TrbA, a conjugal transfer protein from Bacteroidota, posed a problem of mixed chemistry. Its largely helical site set nonpolar side chains among many carboxylates, so a binder had to cover greasy surface while accommodating charges that are costly to take out of water.

The target sequence was: MAKIKGEKQYQLLLKKVEELMEIVNENTSENDPDFIELDVLADLVEEYETEHYPIAVPSLTEVLKLRMLELNLTQKTLAEMLGISASRVSEYLTGKSEPTLQVARKIHQKLNIDANVILGAV

The starting nanobody, the first working design, was: QVQLVESGGGMVQPGGSLRLSCAASGFTLRFFPTSWVRRAPGKGPEWVSTIYRKNGRTNYADSVKGRFTISRDNAKNTLYLQMNSLKPEDTALYYCAALGYSGNTVHWGQGTQVTVSS

Predicted starting complex, target first:
């Protein structure tokens, strides 16, 4: 059975998986060529991820988005709450940068997000 | 396009059991890692459990290991959380989350309330 050989090949196949996920849905036949291709590629990707990455959990980015929804916050009001610029909030929400320890503590304190989620330790 | 709808929450006495459901539409659950996340009153979100795509591989937070079981029914495109030996500290709003590849999006449901109280 073929395996993904390295990170470059993994990233290329992950991009293909993402493309197929846009057209395969709950109504797509298991005999559809796109379904079959996605099923094969997803197995390869999962095998590689299992060997090289920790088990997937919601990231800080995703949990921040949830807390903003729950508290009815905009990026501007979140920035005010954390004492940082709206530009920096946008970078955190897109994953473009990681918060410093100082900002991470404010996120924990002000948003009541478990330290394990902020640190990625689960 | 993607929609997750949680159900099955309610009030239960300590030691009791409850089964949560999360029905998905607009995508096929079997191709995504899917998680339960809870938020207790006055606290932030806490990861509970993840089920991996095709092989049903699972992982759990230490606080729920041995008591909770995550599962998926691919035919119904539905994620489940069986909660046994419930404790007052399990009281929370429970969300399911479908994780996108590349880390760009997580799709959240609206949550279902679980209250464990005598």
């Amino acid at each position: 059975m073929a395996k993904i050989k390295g990170e470059k090949q993994y990233q290329l196949l992950l991009k293909k998986v993402e493309e197929l996920m846009e057209i395969v849905n709950e109504n797509t036949s298991e005999n559809d060529p796109d379904f079959i291709e996605l099923d094969v590629l997803a197995d390869l990707v999962e095998e590689y991820e299992t060997e090289h990455y920790p088990i997937a959990v919601p990231s800080l980015t995703e949990v921040l988005k949830l807390r903003m929804l729950e508290l009815n916050l905009t990026q501007k009001t979140l920035a005010e709450m954390l004492g940082i610029s709206a530009s920096r909030v946008s970078e955190y929400l897109t994953g473009k940068s990681e918060p410093t320890l100082q900002v991470a503590r404010k996120i924990h304190q002000k948003l009541n997000i478990d330290a394990n989620v902020i640190l990625g330790a689960v | 396009q993607v929609q997750l709808v949680e159900s099955g929450g309610g009030m239960v006495q300590p030691g009791g059991s409850l089964r949560l459901s999360c029905a998905a539409s607009g995508f096929t659950l079997r191709f995504f890692p899917t998680s339960w996340v809870r938020r207790a009153p006055g606290k932030g979100p806490e990861w509970v459990s993840t089920i991996y795509r095709k092989n049903g591989r699972t992982n759990y937070a230490d606080s729920v290991k041995g008591r909770f079981t995550i599962s998926r029914d691919n035919a119904k495109n539905t994620l489940y959380l069986q909660m046994n030996s419930l404790k007052p500290e399990d009281t929370a709003l429970y969300y399911c989350a479908a994780l996108g590849y590349s880390g760009n999006t997580v799709h959240w449901g609206q949550g279902t309330q679980v209250t464990v109280s005598s």

All structures and outcomes here were computed, and no affinity was measured. Numbering runs sequentially along each chain, not by an antibody scheme. Positions refer to the binder, and residues written like E46 belong to the target.

## Positions 30 and 53

The first variant combined R to Y at position 30 (CDR1) with R to E at position 53 (CDR2). The former arginine had formed salt bridges with E30 and D39; the latter had rested against A42 and E46. The predicted grip loosened. No reliable pose emerged, although repulsion between the new glutamate and the acidic helix was plausible.

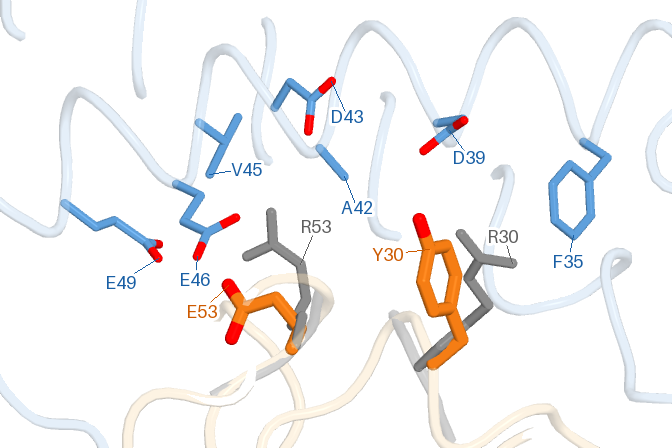
Mutations at positions 30 and 53 near F35, D39 and E46, with old side chains gray, new ones orange and target residues blue. Dashes in these pictures mark polar contacts in a single prediction; the text follows the consensus of the predictions, so the two can differ.

## Position 33

P to Y at position 33 replaced a CDR1 residue lacking steady contact. Computed affinity was higher, and the mutation was kept. The tyrosine hydrogen-bonded to E49 and lay against A56, apparently reaching surface that proline could not.

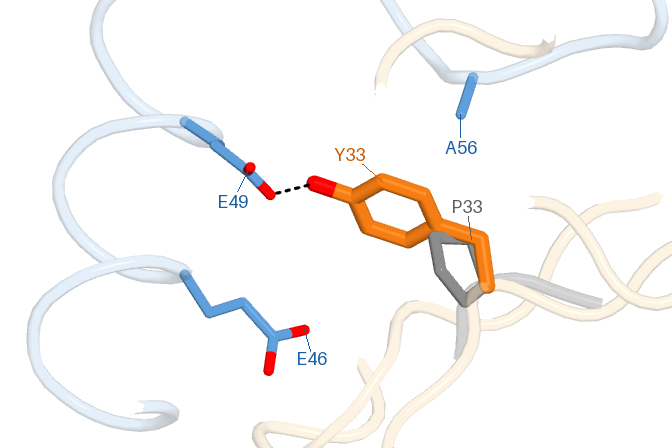
P to Y at position 33, beside E46, E49 and A56.

## Positions 28 and 101

T to A at position 28 (CDR1) accompanied Y to F at position 101 (CDR3). Threonine had touched N25, and tyrosine L14 and E49. The complex was predicted to form more readily, and both mutations were carried forward. Alanine retained N25, while phenylalanine added V17, M21, A42, V45 and E46. Shedding the hydroxyl may have suited this largely nonpolar patch, but neither mutation was tested alone.

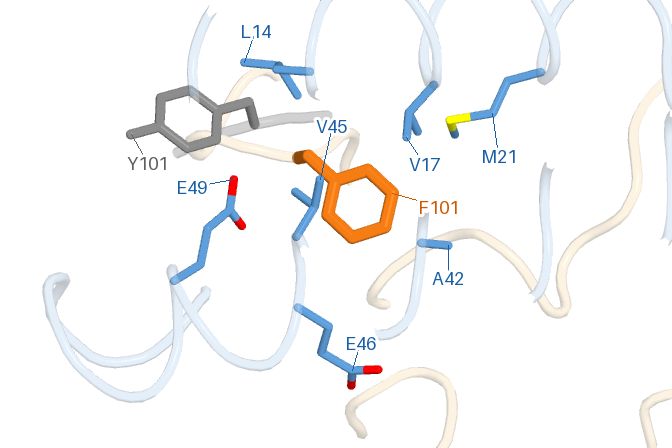
Y to F at position 101, among L14, V17, M21 and V45.

## Positions 101 and 105

F to Y at position 101 restored the hydroxyl in that patch, while T to E at position 105 replaced a residue grazing E62. The modelled outcome was a loss. The ring left M21, A42 and E46, and glutamate found no steady partner, perhaps being unwelcome near an acidic surface.

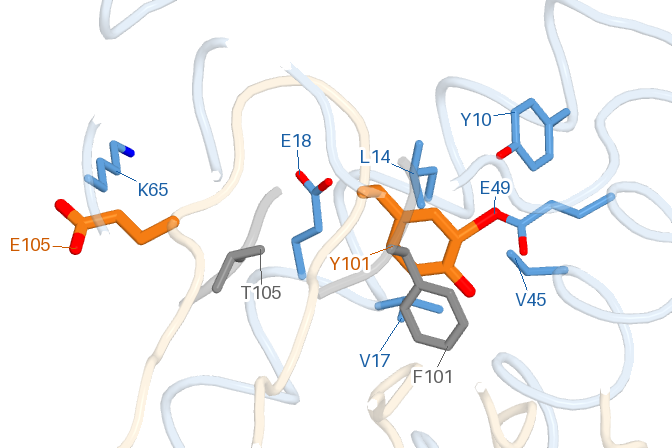
Mutations at positions 101 and 105, with L14, V45, E49 and K65.

## Isoleucine at position 33

Y to I at position 33 removed the ring contacting E46, E49 and A56. Predicted binding was essentially unchanged. Isoleucine only brushed I55, but new contacts elsewhere, with P58 and E62, may have compensated.

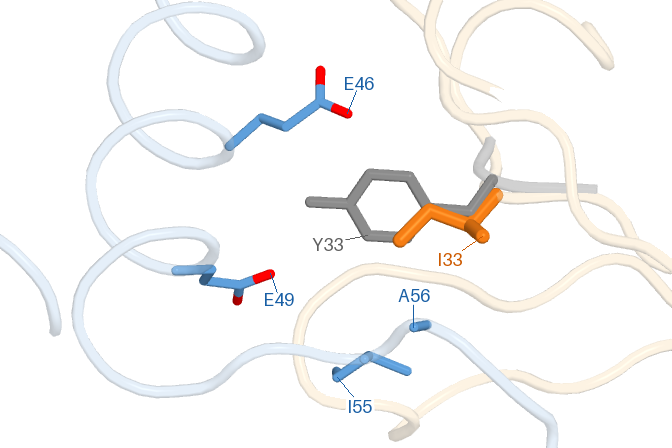
Y to I at position 33, near E49, I55 and A56.

## Positions 53 and 101

R to K at position 53 came with F to N at position 101. Arginine had paired with D39, D43 and E46, and phenylalanine had covered the nonpolar patch. Expected affinity stayed about level. Lysine paired with E49, while asparagine touched only L14 and E49. The contacts did not explain why losing so much packing was tolerated.

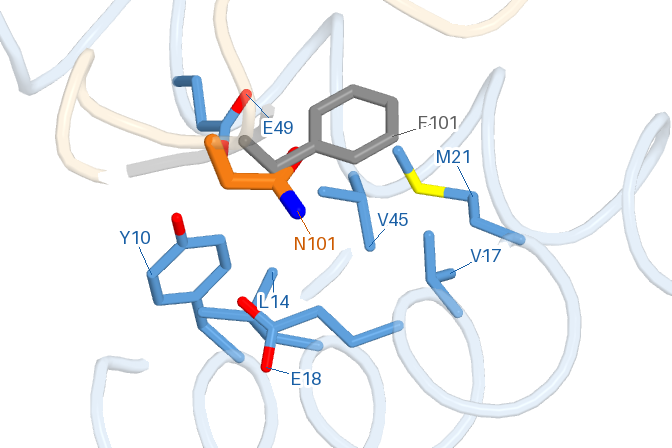
F to N at position 101, with L14, M21, V45 and E49.

## Position 53

R to N at position 53 removed the charge serving D39, D43 and E46. The modelled grip neither tightened nor loosened appreciably. Asparagines at positions 53 and 55 hydrogen-bonded to E46, suggesting that neutral polar contacts could replace the salt bridges.

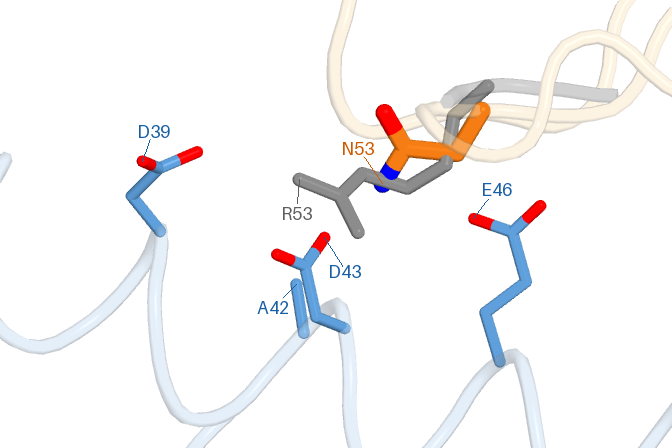
R to N at position 53, facing D39, D43 and E46.

## Positions 33 and 54

Y to P at position 33 withdrew the ring from E46, E49 and A56, while K to I at position 54 (CDR2) removed salt bridges to D39 and D43. Computed affinity was lower than the working design's. Proline touched I55, and isoleucine lay against D43, E46 and E47, probably a poor setting for a hydrocarbon. Either mutation could have been responsible.

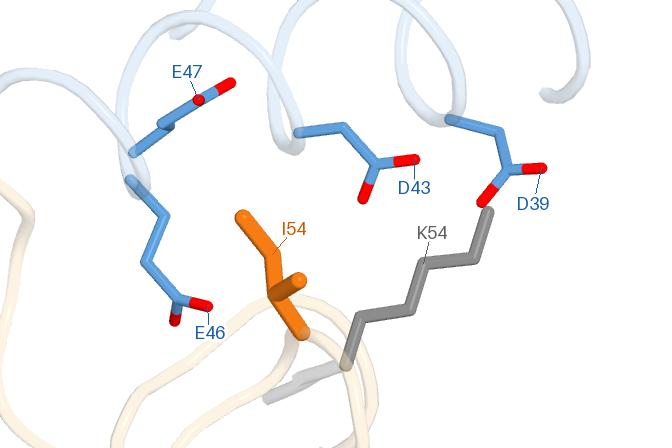
K to I at position 54, with D39, D43, E46 and E47.

## Positions 30 and 57

R to E at position 30 reversed a charge paired with target E30, and R to K at position 57 (CDR2) altered a residue skimming T50 and I55. The complex was expected to form about as readily. Lysine made no steady contact, and glutamate stayed against F35 despite nearby D39, so the original salt bridge seemed dispensable.

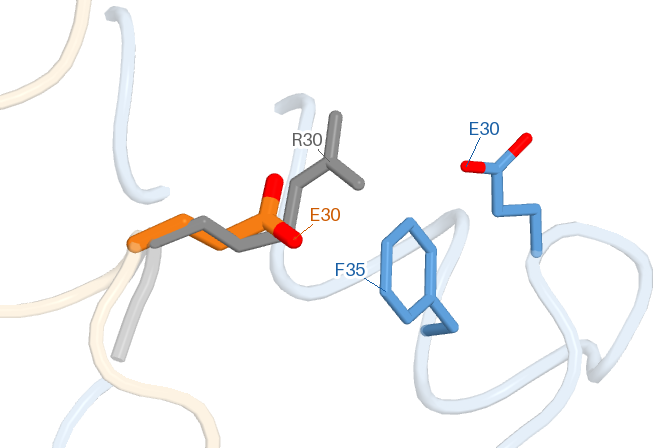
R to E at position 30, beside target E30 and F35.

## Positions 33 and 57

Y to S at position 33 shortened the side chain meeting E46, E49 and A56, alongside R to Y at position 57, on the fringe of T50 and I55. The predicted result was a loss. Neither new residue engaged the target steadily; serine was probably too small to replace the ring, though its effect was not isolated.

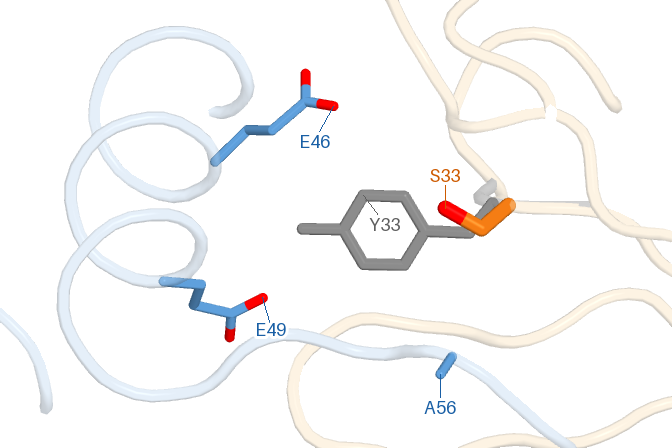
Y to S at position 33, with E46, E49 and A56.

## Positions 32 and 33

F to Y at position 32, against M21, was paired with Y to R at position 33, against E46, E49 and A56. Modelled binding improved, and this variant became the working design. Position 32 kept M21, while arginine lay along I55 and formed a salt bridge with E62. That charge pairing plausibly helped, although the added hydroxyl could also have contributed.

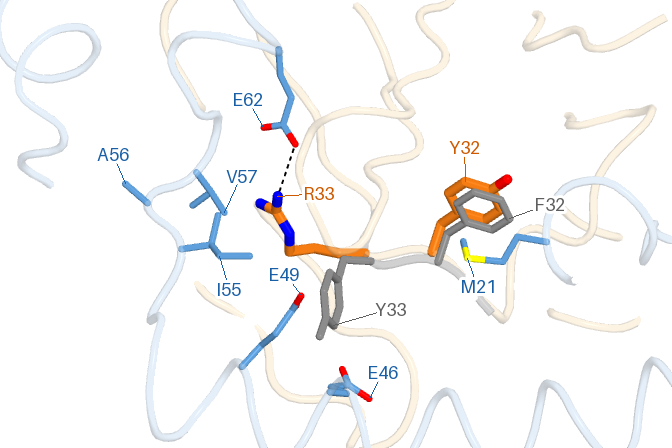
Mutations at positions 32 and 33, with M21, I55 and E62.

## Positions 54 and 102

K to L at position 54 removed a salt bridge to D43, and S to T at position 102 (CDR3) enlarged a residue touching L14. Predicted affinity fell. Leucine met D43 and E46, while threonine made only glancing contacts. Again, placing hydrocarbon against carboxylates was a likely cost.

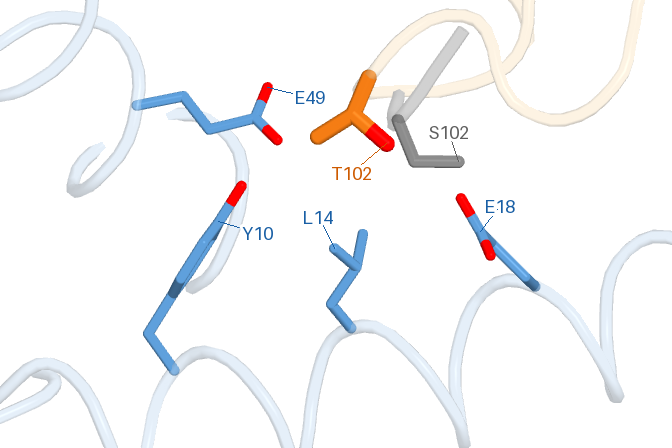
S to T at position 102, near Y10, L14, E18 and E49.

## Positions 101 and 104

F to Y at position 101, in the nonpolar patch, accompanied N to G at position 104, whose backbone had hydrogen-bonded to K65. The computed grip was much the same. Glycine grazed K65, while tyrosine retained V17, M21 and V45, suggesting that the patch could accommodate a hydroxyl.

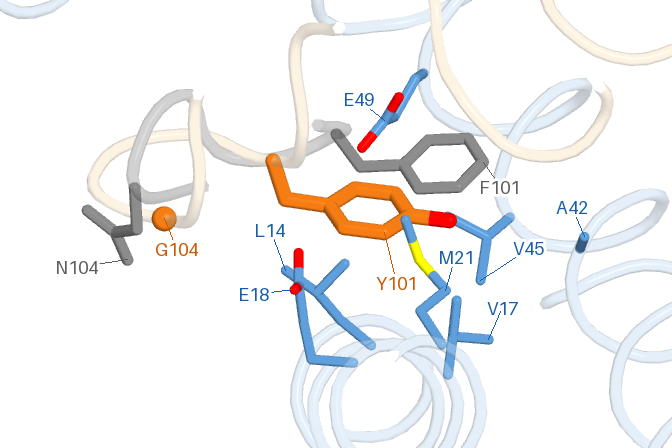
Mutations at positions 101 and 104, with V17, E18, M21 and V45.

## Positions 102 and 104

S to T at position 102 and N to G at position 104 altered the residues contacting L14 and K65, respectively. Modelled affinity seemed the same. Threonine hydrogen-bonded to E49, and glycine lost the K65 bond. This tolerance of threonine pointed toward leucine at position 54 as the earlier liability.

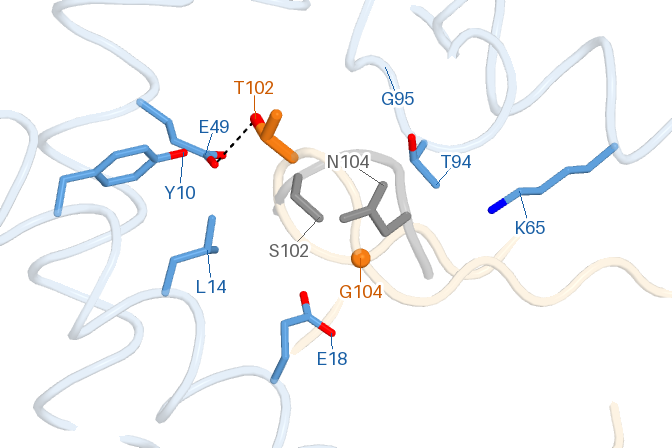
Mutations at positions 102 and 104, with L14, E49 and K65.

## Positions 32 and 100

Y to V at position 32 shrank the side chain against M21, while G to R at position 100 (CDR3) replaced a residue without steady contact. The complex was predicted to form far less readily. Valine kept M21 and arginine paired with E22, but the ring at position 101 lost M21 and E46. Sacrificing aromatic bulk or glycine's flexibility may have displaced the loop.

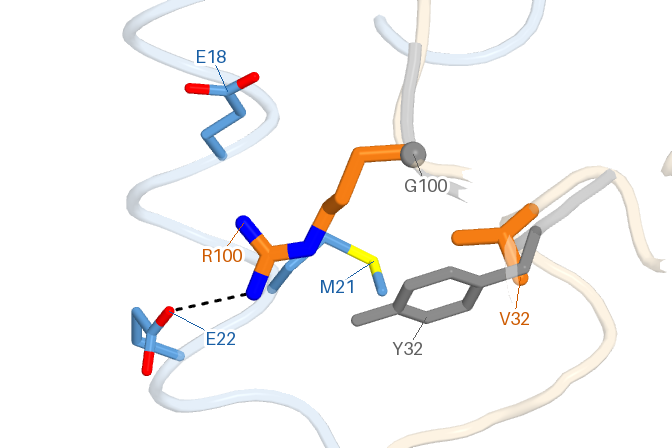
Mutations at positions 32 and 100, near E18, M21 and E22.

## Position 104

N to G at position 104, the backbone partner of K65, was then made alone. The computed outcome was a wash. Only faint contacts with E18 and K65 remained, implying that asparagine contributed little.

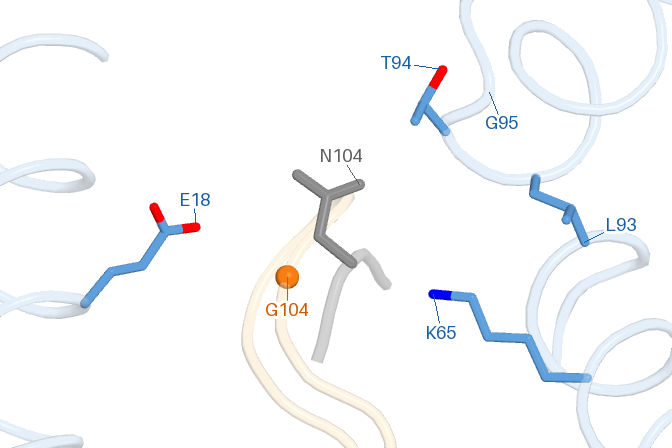
N to G at position 104, near E18 and K65.

## Position 35

S to V at position 35 changed a CDR1 residue with no steady partner. Predicted binding was effectively unchanged. Valine scarcely reached A56 and P58, probably burying too little surface to matter.

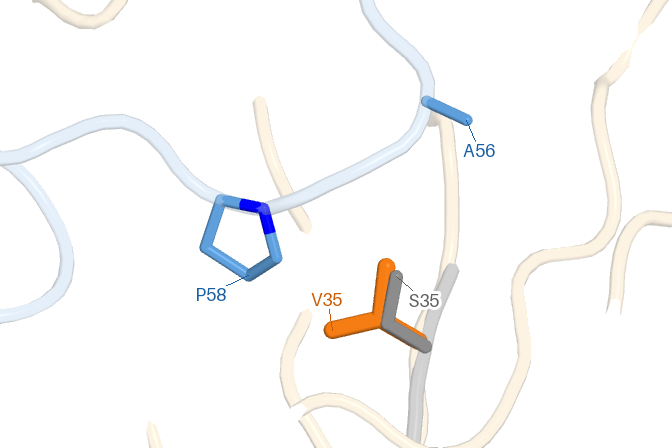
S to V at position 35, beside A56 and P58.

## What the target favored

The best design carried T to A at position 28, F to Y at position 32, P to R at position 33 and Y to F at position 101. Its predicted binding was far better than the starting nanobody's, with moderate confidence in the interface.

Its sequence was: QVQLVESGGGMVQPGGSLRLSCAASGFALRFYRTSWVRRAPGKGPEWVSTIYRKNGRTNYADSVKGRFTISRDNAKNTLYLQMNSLKPEDTALYYCAALGFSGNTVHWGQGTQVTVSS

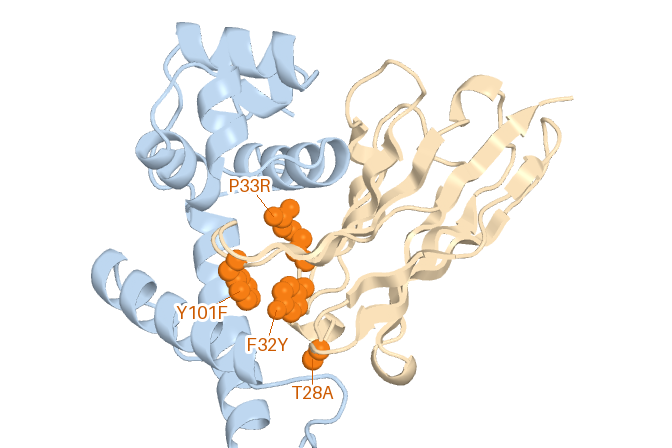
The final complex, with the target pale blue, the binder pale orange and mutated side chains as orange spheres.

The predictions favored nonpolar packing bordered by positive or polar groups. Aromatic rings at positions 31, 32 and 101 covered F35, L38, M21, V17 and V45, although position 101 accepted tyrosine or asparagine in some combinations. Framework positions 45, 47, 95 and 108, never varied, supplied proline and aromatic packing between V57 and E70.

Position 33 did best with a substantial side chain, notably arginine reaching E62 alongside tyrosine at position 32. Facing the acidic helix, lysine was favored at position 54, while position 53 tolerated arginine, lysine or asparagine. The predictions argued against glutamate at positions 53 and 105, aliphatic residues at 54, proline or serine at 33, and especially valine at 32 combined with arginine at 100, though most of these cautions rested on paired mutations.